The target was the Mop domain of the transcriptional regulator ModE from Yersinia pestis.

Target sequence: AGAADNALPGTVASIEPGNDHSEVIVTLTGGANLCSTQNNSELHALNLRVGSAVIAQFNADRVIIAT

Starting minibinder sequence: GLPANTVRIVPWEGEFPDEEESLGKLRGFFRNSGLLEFLQDPEQAKNIEIRLRQISEDRIVMEITYRGPERNLEFEAARDRFAELARARYNQ

All structures and effects on binding described here were computed, not measured.

The first variant changed binder proline 11 to isoleucine, and the result was a large predicted loss. The proline, at the end of the first strand, had rested against the target's Leu46 and Leu48. The mutant could not be placed reliably on the target, so there were no new contacts to interpret.

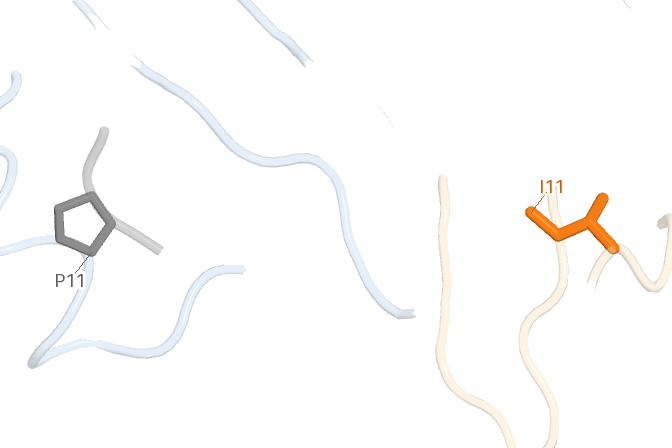
Proline 11 to isoleucine, with the old side chain gray and the new one orange; target residues, otherwise blue, are too distant to appear. Dashes in these pictures mark polar contacts in a single prediction; the description keeps to bonds found in a majority of the models.

Alanine 45 to glycine in the third helix, paired with glycine 68 to serine in a loop, was computed to be neutral and was not kept. Residue 45 stopped touching target Gly31 but retained its backbone hydrogen bond to target Ala32, which requires no side chain. Neither residue at position 68 engaged the target consistently.

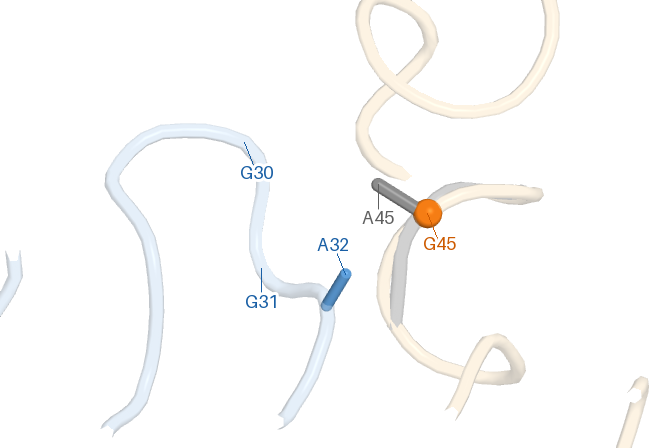
Alanine 45 to glycine, with target Gly30, Gly31 and Ala32.

Changing glycine 24 to alanine left predicted binding about the same, so the starting design remained the reference. This loop residue had grazed target Asp5 and Asn6, and now lay against target Ala3. The new contact may have been offset by the loss of a salt bridge between binder Lys25 and target Asp61.

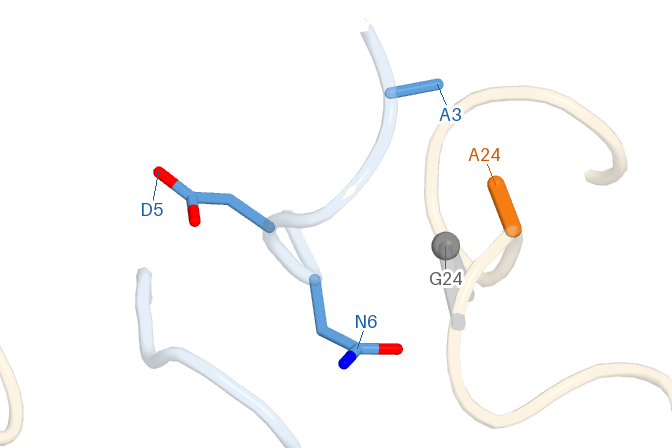
Glycine 24 to alanine, with target Ala3, Asp5 and Asn6.

Valine 61 to glutamate in the third strand, together with alanine 86 to valine in the fourth helix, gave a large predicted gain and became the reference. Glu61 packed against target Ala66, which the valine had only brushed, while Val86 offered a larger hydrophobic group to the same partner as before, target Ile65. Nearby, binder Asp58 gained a salt bridge to target Arg62, and binder Arg87 a hydrogen bond to the backbone of target Ile65. A closer fit along this stretch seemed a likely explanation, though neither mutation was tested alone.

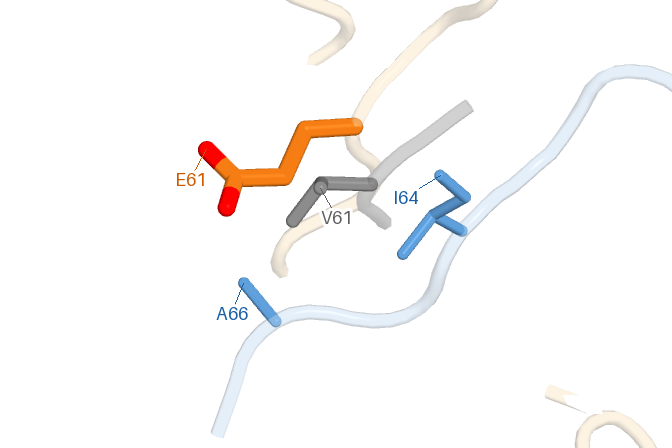
Valine 61 to glutamate, with target Ile64 and Ala66.

For glutamate 19 to isoleucine, the predicted effect was positive, and the mutation was carried forward. The glutamate, in a loop, had no lasting partner, and the isoleucine only skimmed target Thr29. Other contacts came and went, including the loss of the backbone hydrogen bond between binder Ser22 and target Ala7, but none clearly explained the gain.

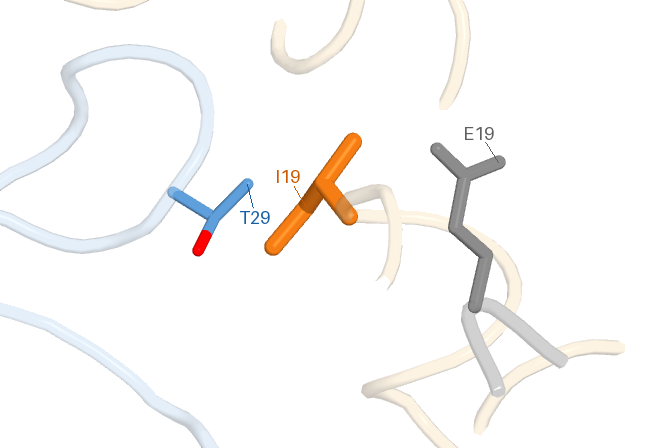
Glutamate 19 to isoleucine, with target Thr29.

Leucine 26 to glutamate, in the first helix, was predicted to destabilize the complex severely. The leucine had covered target Phe58 and Ala60, whereas the glutamate kept only Ala60. Losing contact with the aromatic ring and bringing a charge to a nonpolar patch probably both carried a cost.

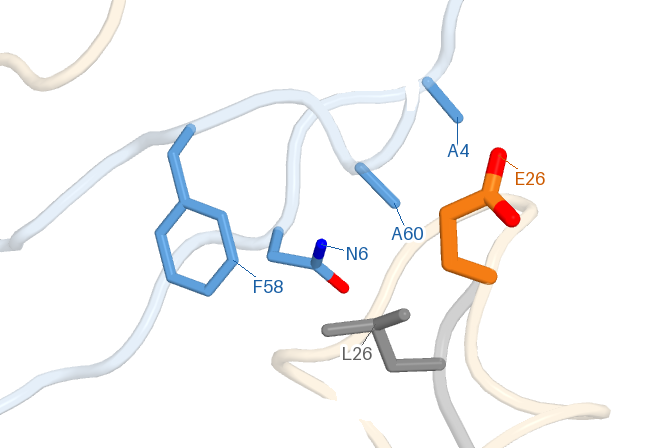
Leucine 26 to glutamate, with target Ala4, Asn6, Phe58 and Ala60.

The next variant combined proline 11 to leucine with tryptophan 12 to lysine, and was computed to be strongly unfavorable. Leu11 reached target Leu48 but not Leu46. Lys12, in the following loop, preserved the tryptophan's backbone bond to target Ala53 and its contacts with Val54 and Ile55, although with less nonpolar surface to offer. Both replacements of Pro11 had now accompanied large losses, suggesting that its rigid ring shaped this segment, but here the lysine could also have been responsible.

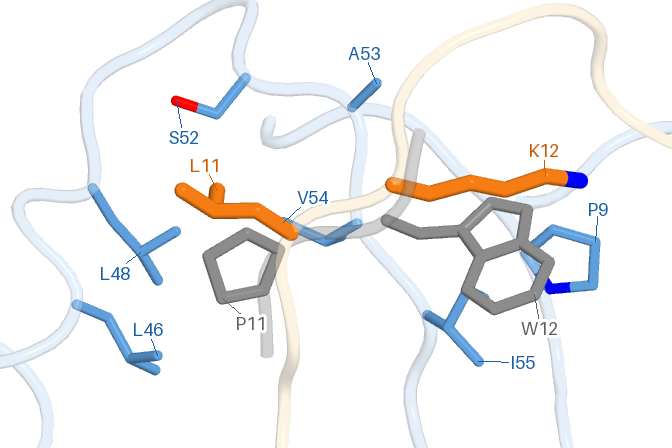
Proline 11 to leucine and tryptophan 12 to lysine, with target residues including Leu46, Leu48, Ala53, Val54 and Ile55.

Arginine 8 to tyrosine in the first strand, with phenylalanine 82 to tryptophan in the fourth helix, produced a predicted loss. Tyr8 maintained the backbone pairing with target Gln57 but could not replace the salt bridge to target Glu42. Trp82 sat against target Ile65, as the phenylalanine had. Either the missing charge or the added bulk might have been the cause.

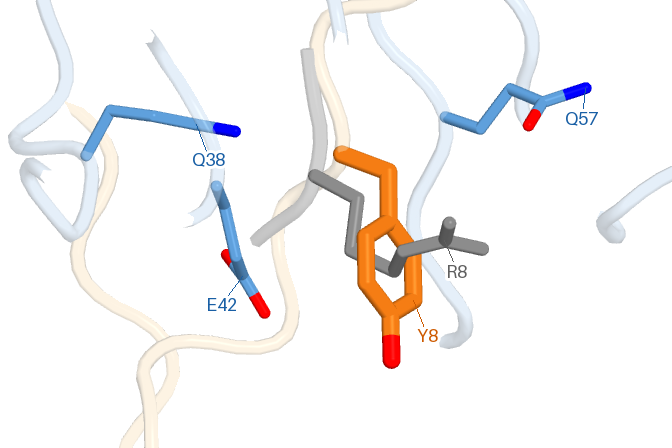
Arginine 8 to tyrosine, with target Gln38, Glu42 and Gln57.

Isoleucine 60 to leucine, in the third strand, made no appreciable difference to the prediction and was set aside. The leucine picked up target Phe58 and held the backbone bond to target Ile64, while giving up the one to Arg62. These changes may have roughly cancelled.

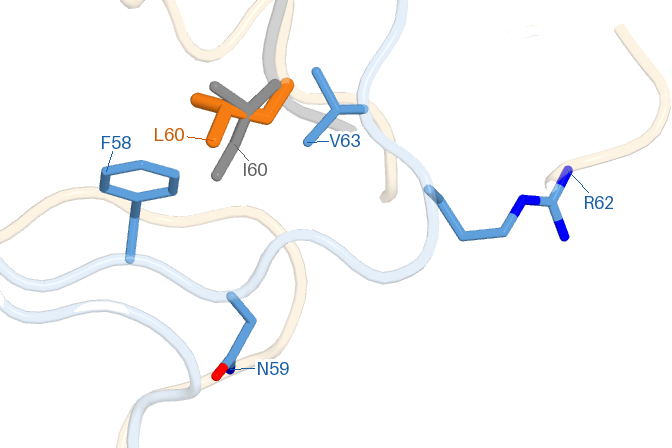
Isoleucine 60 to leucine, with target Phe58, Asn59, Arg62 and Val63.

Two loop mutations, isoleucine 19 to leucine and lysine 25 to arginine, were together predicted to be neutral, leaving the reference unchanged. Leu19 stayed at the fringe, near target Leu8, Pro9 and Thr29. Where the lysine had leaned on target Asp5 and Ala60, Arg25 formed salt bridges with target Asp5 and Asp61. Such pairs often add little when water competes for the charges.

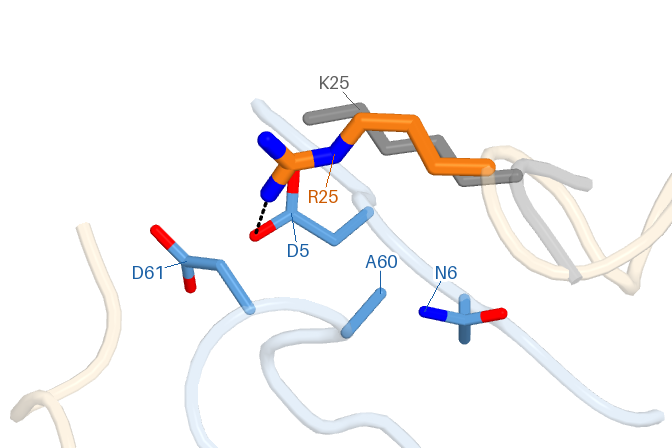
Lysine 25 to arginine, with target Asp5, Asn6, Ala60 and Asp61.

Alanine 4 to leucine, in the N-terminal loop, brought a slight predicted gain, and this variant became the reference. The alanine had made no persistent contact, but the leucine lay along target Glu42, and neighboring binder Asn5 gained hydrogen bonds to target Gln38 and Asn39. Binder Arg8 lost its salt bridge to Glu42, which perhaps limited the benefit.

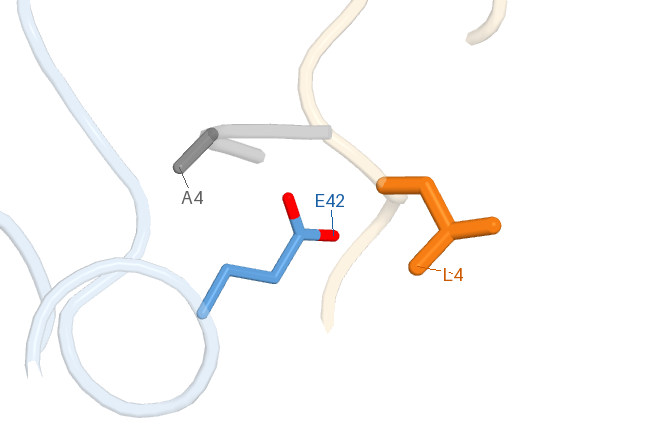
Alanine 4 to leucine, with target Glu42.

When glutamate 49 to valine was combined with arginine 87 to alanine, the predicted effect was negative. Position 49, in the second strand, made only glancing contact with target Asn33 and Cys35 in either form. In the fourth helix, Ala87 lost both the arginine's packing against target Ile65 and its hydrogen bond to that residue's backbone. This was the more visible explanation, although the pair did not isolate it.

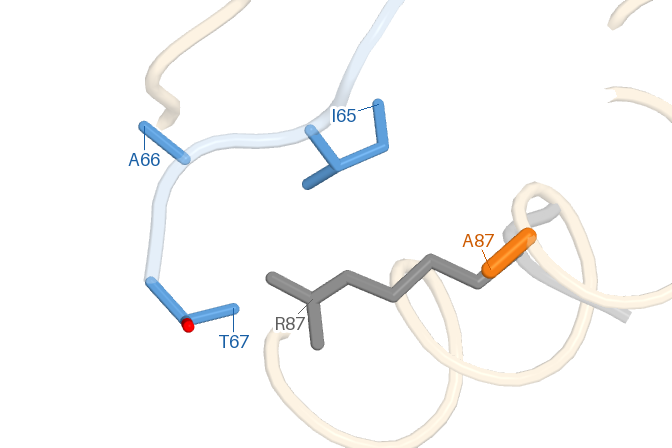
Arginine 87 to alanine, with target Ile65, Ala66 and Thr67.

Serine 22 to leucine, together with lysine 25 to arginine, was predicted to destabilize the complex greatly. The serine had bonded to the backbone of target Ala7 and touched Leu8, whereas the leucine met target Pro9 and Thr29 instead. Arg25 preserved the lysine's interactions with target Asp5 and added contact with Ala60. Since that arginine had been tolerated in another pairing, displacement of the loop by the bulkier Leu22 was a plausible but unproven cause.

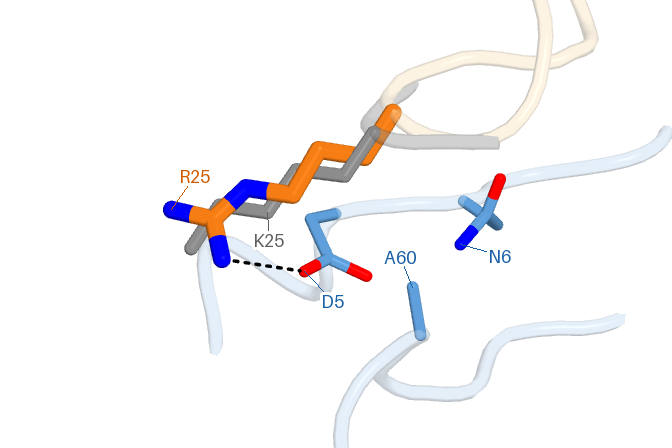
Lysine 25 to arginine, with target Asp5, Asn6 and Ala60.

Glutamate 61 to methionine yielded neither a predicted gain nor a loss, and the glutamate stayed. Both side chains reached from the third strand to target Ala66, suggesting that the negative charge was dispensable here.

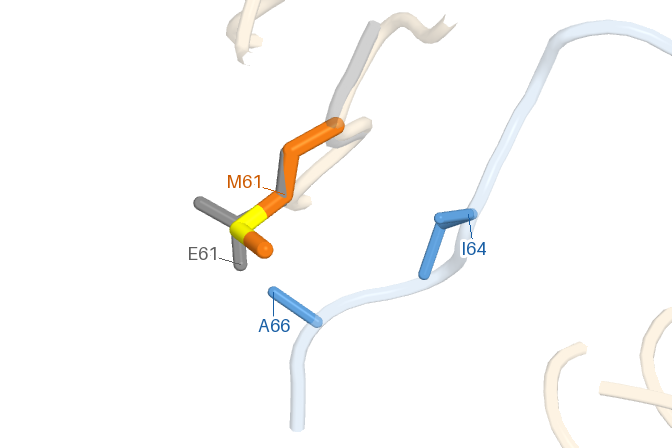
Glutamate 61 to methionine, with target Ile64 and Ala66.

Phenylalanine 16 to alanine was computed to have little effect and was not adopted. The ring had extended from a loop over target Pro9, Gly10 and Ala53, while the alanine scarcely reached Pro9 and Thr29. Either the ring contributed little, or shifts elsewhere compensated, such as the renewed contact between binder Pro11 and target Leu46.

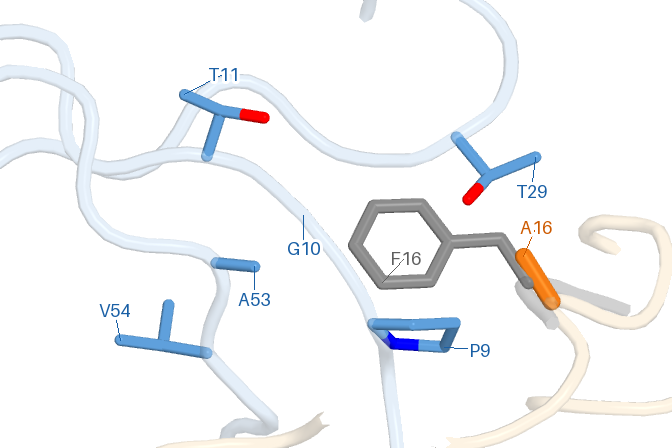
Phenylalanine 16 to alanine, with target residues including Pro9, Gly10, Thr29 and Ala53.

The best design overall carried alanine 4 to leucine, glutamate 19 to isoleucine, valine 61 to glutamate and alanine 86 to valine. It showed a large predicted gain over the start, and its interface was modelled with confidence.

Final sequence: GLPLNTVRIVPWEGEFPDIEESLGKLRGFFRNSGLLEFLQDPEQAKNIEIRLRQISEDRIEMEITYRGPERNLEFEAARDRFAELVRARYNQ

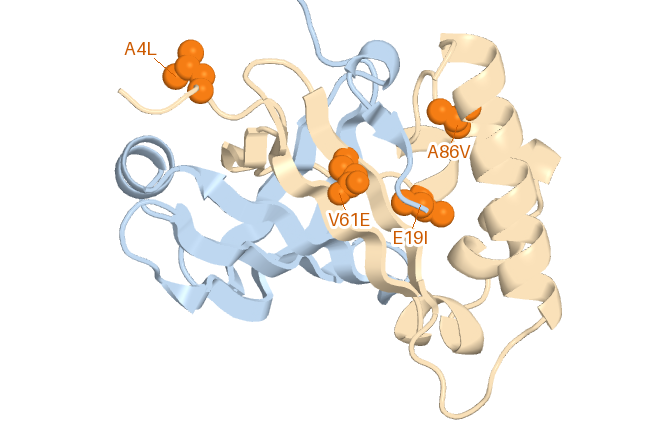
The final complex, with the target pale blue, the binder pale orange and the mutated side chains as orange spheres.

For this target, the predictions favored a binder that paired its backbone with the target's strands, through binder residues 8 to 12, 48 to 52 and 60 to 62, and covered the adjoining nonpolar surfaces. Binder Ile9 met target Val24, Val26 and Val54, while binder Leu26, Leu52, Ile60 and Met62 gathered around target Phe58. The largest gain came jointly from valine at binder position 86, against target Ile65, and a longer side chain at 61, where glutamate and methionine later proved comparable.

The predictions also favored aliphatic residues at binder positions 4 and 19, proline at 11 and leucine at 26. Less certainly, paired mutations argued for keeping a small residue at 22 and arginine at 87. Extra salt bridges at 25 and the aromatic ring at 16 offered no clear advantage. The clearest changes to avoid were replacing Pro11 with a branched aliphatic residue and putting a negative charge at position 26, beside target Phe58.